User: What catches my eye at this site is a tryptophan in one of the target's loops, a broad aromatic surface beside helices rich in charged residues. The target is ribonuclease VapC from the Terrabacteria group, perhaps one domain of it, and the binder is a 65-residue minibinder.
Target sequence: MIAVLTDTSVLLKWFHLEGEDEVPAARAMLRAHRAEQVDVKILDLSMYELGNILLRKLGWTARDVADQLDDVHILCGSPLALVDVWRREAADLAEQHGLSFYDAAFAAAARGLGVSLVSADRQLLAAGLAESVTGYLERMRLS
Starting binder: MTYTARDAYRALLAEAEELGIHPERVVFWLQVFVPGFDANDDEALDTIEVTEEQLQQVRAQLARR

The predicted pose of the binder on its target:
């Protein structure tokens, strides 16, 4: 079973109805995780970003936000903490590629774990630091 | 016993409304337990079947608050 790191852009597509691009692909990745065909990992940073999106952008109540974060934790297990060496590499990647530190942290963590980063974030994709959801699923189905 | 995904979704949404559960949490767990579930795809809603076991799995997760 192969591990993969996702970012918040993919997590939101698993349940939010108004995100249009790659929603079927994101759901296929969720099903593959549920079927133990891949092991989807998330960073603790994703829990904060998701919580902020749900609360501040989507207007969910505090209770609903907490419940959804618990659901994600149950499905994906304990989020990974950003370790010292990943933080340093994240700063280097952010400077090199013109990324936010947050986006670069996902890329640094994936490199440190030796796994693919799957993202819908256009800046990460353009930097060559992530695979799209569709592209990753196509590559995984070649076998 | 099986249900169409449409009937299961409607039933779960009604239950969620009664309990004050956000409807997108229903979507989340249906997508986890029901292969091919898509709230925005009428054909999928009308053709995919949800088993009683899957329905109870979703209910269990929604009840966990």
């Amino acid at each position: 079973m192969i591990a993969v790191l996702t970012d918040t852009s993919v997590l939101l597509k698993w349940f939010h109805l108004e995100g249009e691009d790659e929603v079927p692909a994101a759901r296929a990745m969720l099903r593959a995780h549920r079927a133990e065909q891949v092991d989807v990992k998330i960073l603790d940073l994703s829990m904060y970003e998701l919580g902020n999106i749900l609360l501040r952008k989507l207007g969910w109540t505090a209770r609903d936000v907490a419940d959804q974060l618990d659901d994600v934790h149950i499905l994906c297990g304990s989020p990974l903490a950003l370790v010292d060496v990943w933080r340093r590499e994240a700063a280097d990647l952010a400077e090199q590629h013109g990324l936010s530190f947050y986006d670069a942290a996902f890329a640094a963590a994936a490199r440190g774990l030796g796994v693919s980063l799957v993202s819908a974030d256009r800046q990460l994709l353009a930097a060559g630091l992530a695979e799209s959801v569709t592209g990753y699923l196509e590559r995984m189905r070649l076998s | 016993m099986t249900y169409t995904a449409r009937d299961a979704y409607r039933a779960l949404l009604a239950e969620a409304e009664e309990l004050g559960i956000h409807p997108e949490r229903v979507v989340f767990w249906l997508q986890v337990f029901v292969p091919g579930f898509d709230a925005n795809d009428d054909e999928a809603l009308d053709t995919i079947e949800v088993t009683e076991e899957q329905l109870q799995q979703v209910r269990a997760q929604l009840a966990r608050r």
How does the starting design meet that tryptophan?

Model: Mostly through binder helix 2 and the loop before it. Binder His22 hydrogen-bonds to target Trp60 and packs against it, and binder Glu24 covers the same ring while bonding to target His16. Next along, binder Arg25 forms salt bridges with target Asp67 and Asp71, and binder Phe28 lies among target Trp14, Phe15 and Leu75. None of these binders has been made or tested: structures and binding effects alike are computed predictions. Each variant is compared with the incumbent, the best design so far.

User: Start with Phe28Gln, in the middle of helix 2. What does swapping an aromatic ring for a polar side chain do?

Model: It scores above the incumbent and replaces it. Phe28 packs against target Trp14, Phe15, Asp71, Val72 and Leu75. Gln28 keeps only Phe15 and Leu75, but adds hydrogen bonds to target Gln68 and Asp71. A likely reason is that this patch is partly polar, and glutamine can satisfy it where phenylalanine cannot.

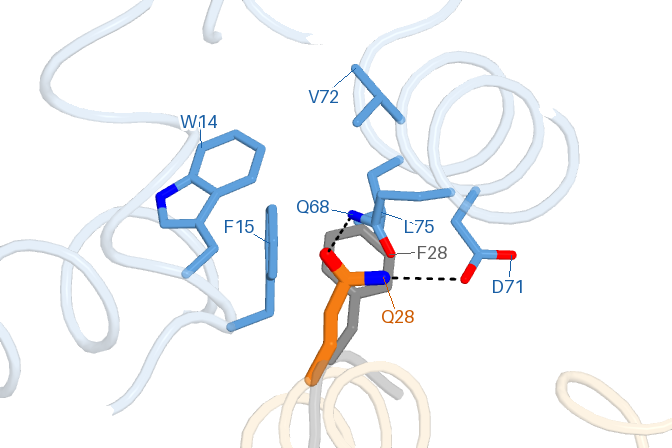
Phe28Gln, with the old side chain in gray, the new one in orange and target residues Trp14, Phe15, Gln68, Asp71, Val72 and Leu75 in blue. Each close-up shows one of several predicted models, with close polar atoms joined by dashes; a bond that most other predictions lack is treated as absent in the text.

User: With Gln28 in place, what about Tyr9Arg in helix 1 together with Arg25Gln in helix 2?

Model: The pair scores far below the incumbent, so neither substitution is kept. Tyr9 only grazes target Leu17, whereas Arg25 holds target Asp67 and Asp71 through salt bridges. Glutamine has no charge to pair with those acids, which may explain the drop. The variant's predicted placement is too uncertain to read new contacts, and the two changes are not separated.

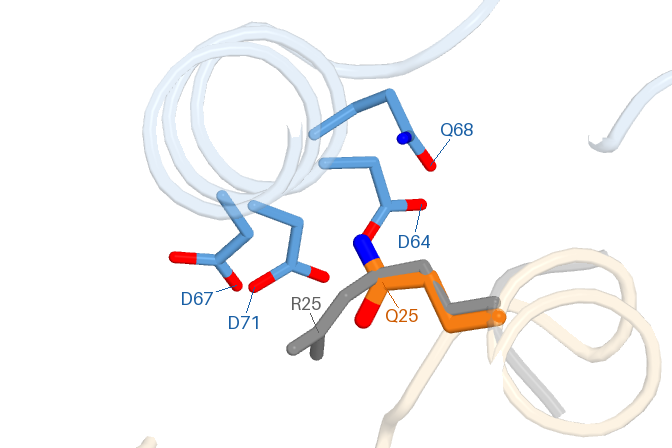
Arg25Gln near target Asp64, Asp67, Gln68 and Asp71.

User: Next, Asn40Glu alone, in the loop after helix 2?

Model: It scores level with the incumbent, which stays unchanged. Asn40 makes only slight contact with target Leu17, and Glu40 rests against it more fully. The extra contact brings no clear predicted benefit.

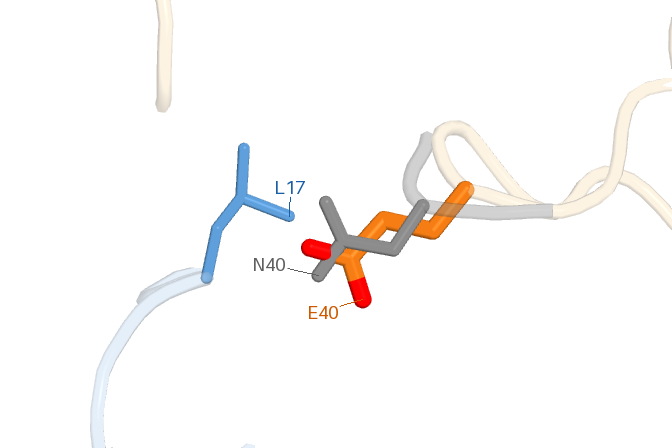
Asn40Glu beside target Leu17.

User: Then Glu24Gln at the start of helix 2, with Arg64Lys in the loop near the C-terminus?

Model: This variant is predicted to destabilize the complex severely, and the incumbent stands. Glu24 packs on target Phe15, His16 and Trp60, and its side chain bonds to His16 and to the backbone of Leu17. Gln24 keeps Phe15 and Trp60 but loses both hydrogen bonds. Lys64 also gives up Arg64's salt bridge with target Asp71, though binder Arg65 gains one with Asp67. Lost polar contacts are a plausible cause, but the blame can't be divided.

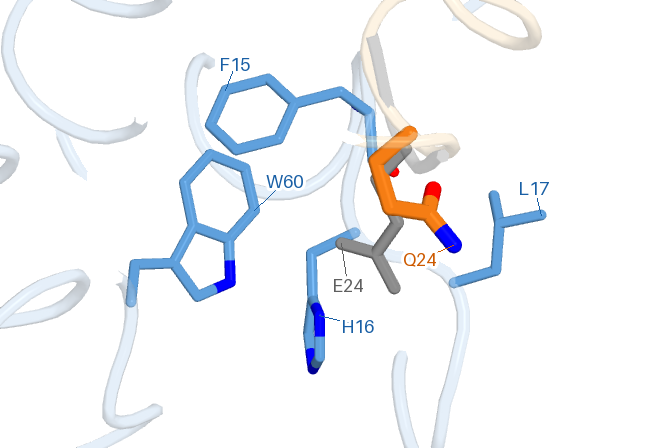
Glu24Gln with target Phe15, His16, Leu17 and Trp60.

User: Suppose the acid at 24 is kept but shortened: Glu24Asp, with Leu19Phe in helix 1 and His22Tyr in the loop between?

Model: Again the score falls far below the incumbent, which is retained. In the incumbent, Leu19 is marginal, near target Arg63, while His22 and Glu24 both engage Trp60. Aspartate keeps the charge but is shorter, so it may not reach what glutamate reaches. With three changes and no dependable placement, that remains a guess.

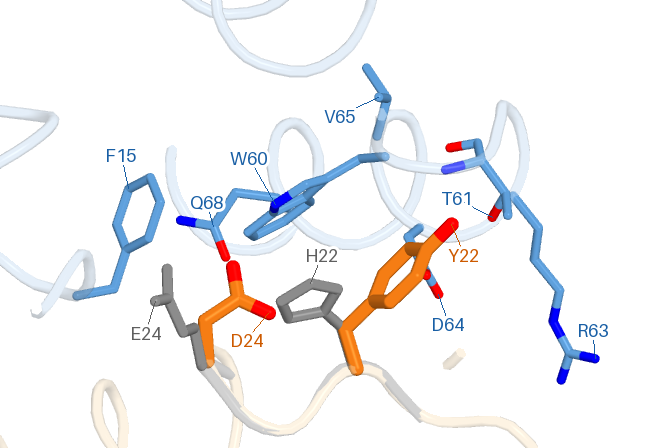
Glu24Asp and His22Tyr, the variant laid onto the earlier design's pose, with target Phe15, Trp60, Thr61, Arg63, Asp64, Val65 and Gln68.

User: What if phenylalanine returns through Gln28Phe, alongside Trp29Tyr, its neighbor in helix 2?

Model: The variant scores below the incumbent, so Gln28 and Trp29 stay. Phe28 touches target Phe15, Gln68, Asp71 and Leu75 but loses the hydrogen bonds to Gln68 and Asp71. Tyr29 still bonds to Asp71, yet no longer reaches Leu75. Binder Arg25 shifts too, trading its Asp67 salt bridge for a hydrogen bond to Gln68. The lost polar pairing at 28 is one candidate cause, not isolated here.

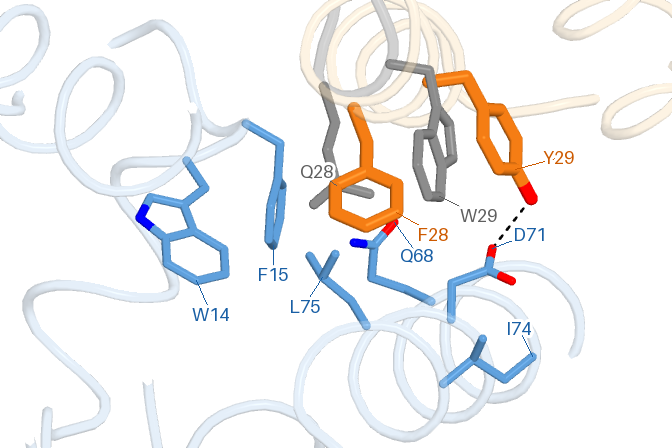
Gln28Phe and Trp29Tyr with target Trp14, Phe15, Gln68, Asp71, Ile74 and Leu75.

User: And Tyr9Leu in helix 1, Arg25Tyr in helix 2 and Ala39Phe in the following loop?

Model: Together they score far below the incumbent and are dropped. Arg25 again gives up its place beside target Asp67 and Asp71, and tyrosine brings no positive charge to replace it. Ala39, which packs on target Leu17, becomes much bulkier. The new placement is unreliable, so the contacts can't say which change matters most.

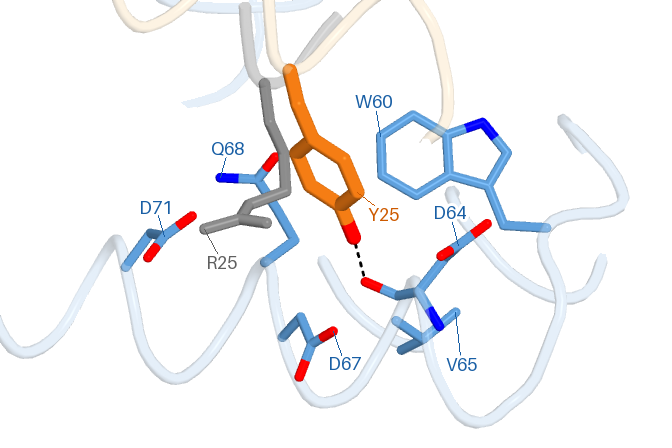
Arg25Tyr near target Trp60, Asp64, Val65, Asp67, Gln68 and Asp71.

User: Would keeping the charge help? Consider Arg25Lys with Ala39Val.

Model: No, this one is also predicted to destabilize the complex by a wide margin, and the incumbent holds. Lysine could in principle still pair with target Asp67 and Asp71, so loss of charge does not account for this result. Ala39Val may contribute beside Leu17. Without a trustworthy model of the variant, the cause stays open.

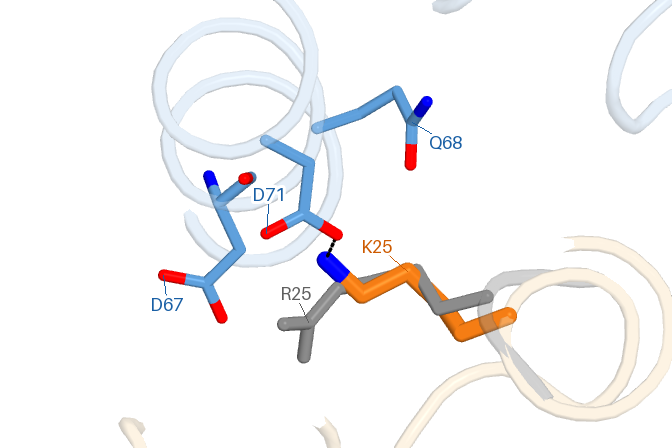
Arg25Lys with target Asp67, Gln68 and Asp71.

User: Now three substitutions along helix 2: Glu24Leu, Arg25Lys and Gln31Arg?

Model: The score lands far below the incumbent, and none is carried forward. Leu24 cannot replace the hydrogen bonds of Glu24 to target His16 and the Leu17 backbone, a reasonable suspect. Gln31, meanwhile, packs on target Arg27, where an arginine would add like charge. The predicted placement is not firm enough to weigh these against each other.

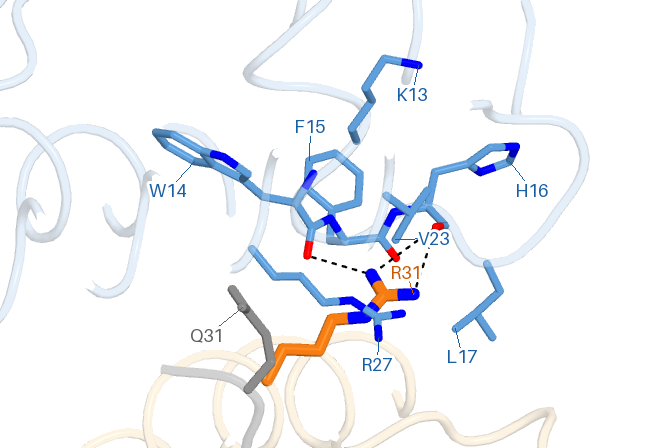
Gln31Arg near target Lys13, Trp14, Phe15, His16, Leu17, Val23 and Arg27.

User: Try Val27Ile and Gln31Val in helix 2, plus Asn40Glu again in the loop?

Model: This combination scores above the incumbent, and all three substitutions are carried forward. Ile27 keeps the contact with target Leu17. Val31 packs on target Arg27 and Arg31, and its backbone hydrogen-bonds to Arg31, as does the backbone of binder Phe37. Glu40 rests on Leu17. Since Asn40Glu alone was neutral, the gain probably needs one or both of the others, but nothing here separates them.

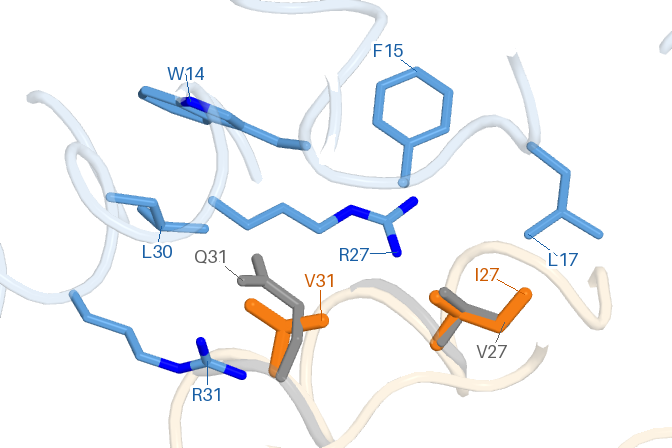
Gln31Val and Val27Ile with target Trp14, Phe15, Leu17, Arg27, Leu30 and Arg31.

User: On that new background, how does Arg25Leu fare with Gln61Gly in helix 4?

Model: Poorly: it scores far below the incumbent and is not kept. Leu25 still packs on target Asp67 and touches Gln68, but both salt bridges made by Arg25 are gone. A greasy side chain facing acids is a likely problem. Binder Arg65 gains a salt bridge with Asp71, evidently without making up the loss. Gln61 barely meets target Ile74, and Gly61 meets nothing, so its share is unknown.

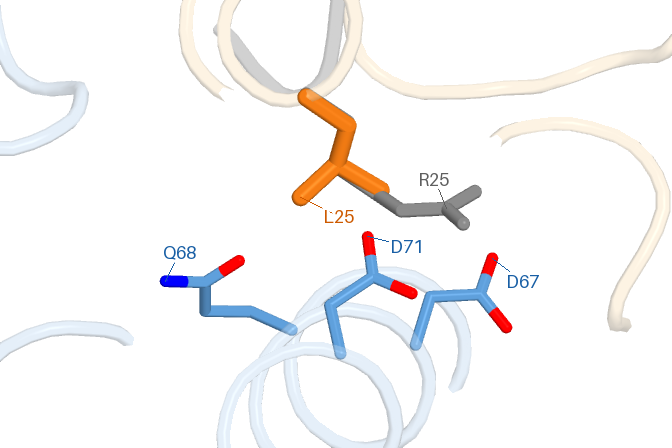
Arg25Leu with target Asp67, Gln68 and Asp71.

User: What does Gln28Phe do by itself here?

Model: It is predicted to destabilize the complex strongly, so Gln28 remains. Phe28 regains broad packing on target Trp14, Phe15, Asp71, Val72 and Leu75 but loses the hydrogen bonds to Gln68 and Asp71. This is a single substitution, and it mirrors the earlier gain from Phe28Gln. The inference that polar pairing outweighs extra aromatic contact here is therefore better supported.

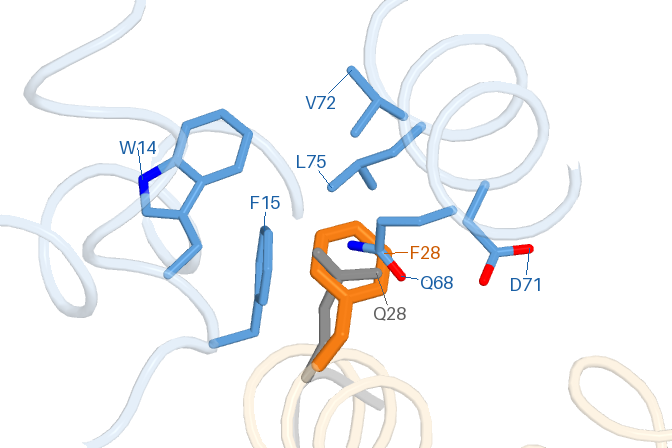
Gln28Phe with target Trp14, Phe15, Gln68, Asp71, Val72 and Leu75.

User: And Glu24Arg, also alone?

Model: Far below the incumbent, which is unchanged. Arg24 still lies against target Phe15 and Trp60 and touches Leu17, but it loses Glu24's packing and hydrogen bond with His16. The reversed charge may suit this spot badly. Here the drop belongs to position 24 alone.

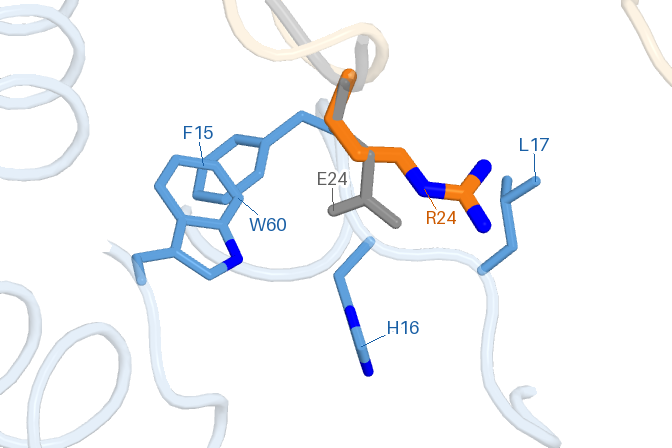
Glu24Arg with target Phe15, His16, Leu17 and Trp60.

User: Turn to the loops: Pro35Gly, Phe37Pro and Arg64Tyr?

Model: The variant scores below the incumbent, and all three are rejected. Position 35 grazes target Arg31 either way. Pro37 loses the backbone hydrogen bond to Arg31, and Tyr64 loses contact with the target altogether, including Arg64's salt bridge with Asp71. Tyrosine has no charge to offer that acid, one probable factor among three changes.

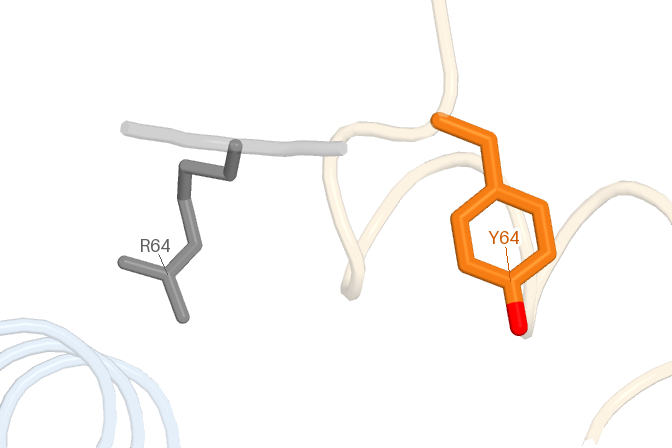
Arg64Tyr, the old binder laid onto the new pose, with no target residue close enough to be drawn.

User: Back in helix 2, what about Trp29His with Val31Gln?

Model: They score far below the incumbent, so Trp29 and Val31 stay. His29 keeps a hydrogen bond to target Asp71 but loses the packing on Asp71 and Leu75; the smaller ring may simply cover less. Gln31 finds other partners, bonding to the backbone of Trp14 and packing on Leu30. The whole binder shifts, however, so the loss can't be pinned to either residue.

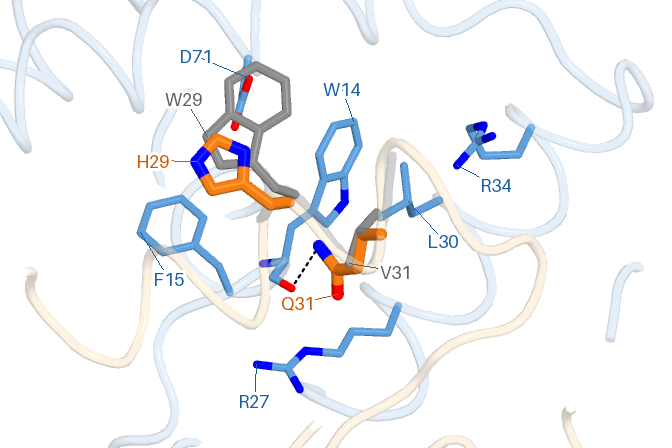
Val31Gln and Trp29His, the old binder laid onto the new pose, with target Trp14, Phe15, Arg27, Leu30, Arg34 and Asp71.

User: Could an aromatic ring work at 24? Take Glu24Tyr, with Leu19His in helix 1 and Arg65Glu near the C-terminus.

Model: This set scores below the incumbent and goes no further. Tyr24 packs on target Phe15, His16, Leu17 and Trp60 but lacks the hydrogen bond to His16. His19 gains a backbone hydrogen bond to Arg63. Glu65 replaces a salt bridge to Asp67 with like charge near Asp67 and Asp70, a plausible source of repulsion. The three effects are not separated.

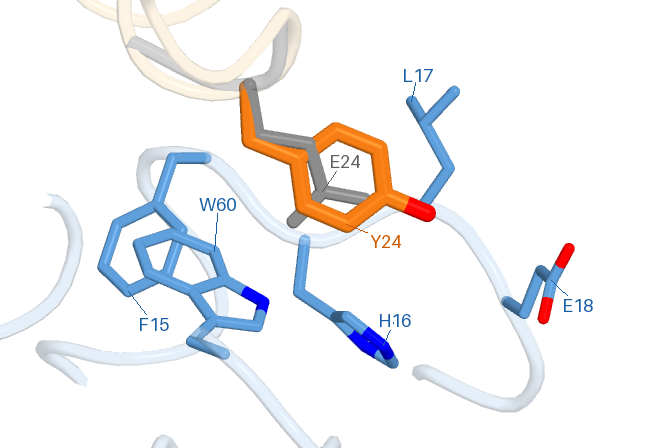
Glu24Tyr with target Phe15, His16, Leu17, Glu18 and Trp60.

User: Next, Arg25Asn and Val31Ile in helix 2 with Glu40Phe in the loop?

Model: The complex is predicted to be heavily destabilized, and the incumbent survives. Asn25 is shorter than arginine and uncharged, so it is poorly equipped to pair with target Asp67 and Asp71. Ile31 is a modest enlargement beside target Arg27 and Arg31, while Phe40 puts a ring near Leu17. The model gives no reliable placement, leaving their separate effects unknown.

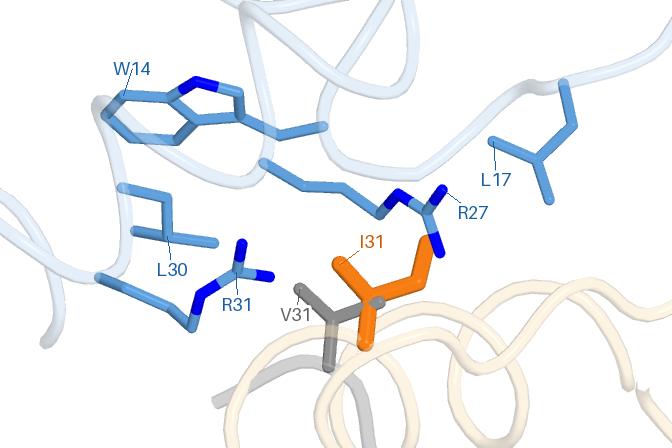
Val31Ile with target Trp14, Leu17, Arg27, Leu30 and Arg31.

User: Finally, Ile27Val in helix 2 with Val34Ala in the loop after it?

Model: It scores above the incumbent, and both substitutions are adopted. Val27 touches target Phe15 as well as Leu17, where Ile27 meets only Leu17. Ala34, like Val34, barely contacts target Arg31. The smaller side chains may settle more easily, but the contacts hardly explain the gain, and the two are not tested apart.

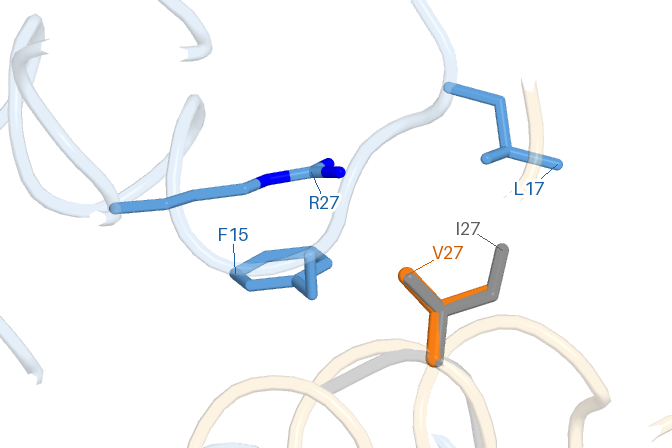
Ile27Val with target Phe15, Leu17 and Arg27.

User: So which design finishes best, and how does it differ from the start?

Model: The last variant does, and it scores far above the starting design. It carries Phe28Gln, Gln31Val, Val34Ala and Asn40Glu, with position 27 back to its original valine.
Final binder: MTYTARDAYRALLAEAEELGIHPERVVQWLVVFAPGFDAEDDEALDTIEVTEEQLQQVRAQLARR

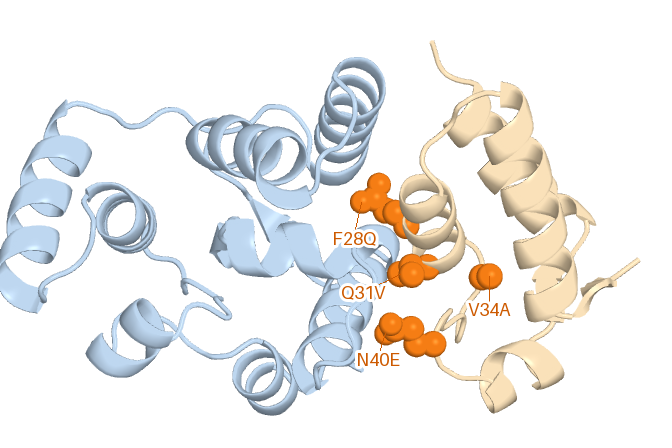
The whole final complex, target in pale blue and binder in pale orange, with side chains that differ from the start as orange spheres.

User: What does this target want from a binder, then?

Model: The predictions favor a polar, well-charged helix 2 with small hydrophobic residues between. The firmest lessons are at two positions. Glutamine suits 28, bonding to target Gln68 and Asp71, and phenylalanine there scores lower even though it packs more widely. Glutamate suits 24, beside target His16 and Trp60: arginine fails alone, and glutamine, aspartate, leucine and tyrosine all fail in company.

Arginine is favored at 25, facing target Asp67 and Asp71. Every variant that replaces it scores far lower, lysine included, though always with other changes. Tryptophan at 29 and arginines at 64 and 65, near the same acidic stretch, are also worth keeping, with the same caution. So is His22 against Trp60, since its one replacement fails within a group.

Valine serves at 31, beside target Arg27 and Arg31, and at 27, against Phe15 and Leu17, though both arrive in combinations. Glutamate at 40 is acceptable rather than proven helpful. The things to avoid are trading helix 2's polar contacts for greasy bulk, and placing negative charge near target Asp67 and Asp70.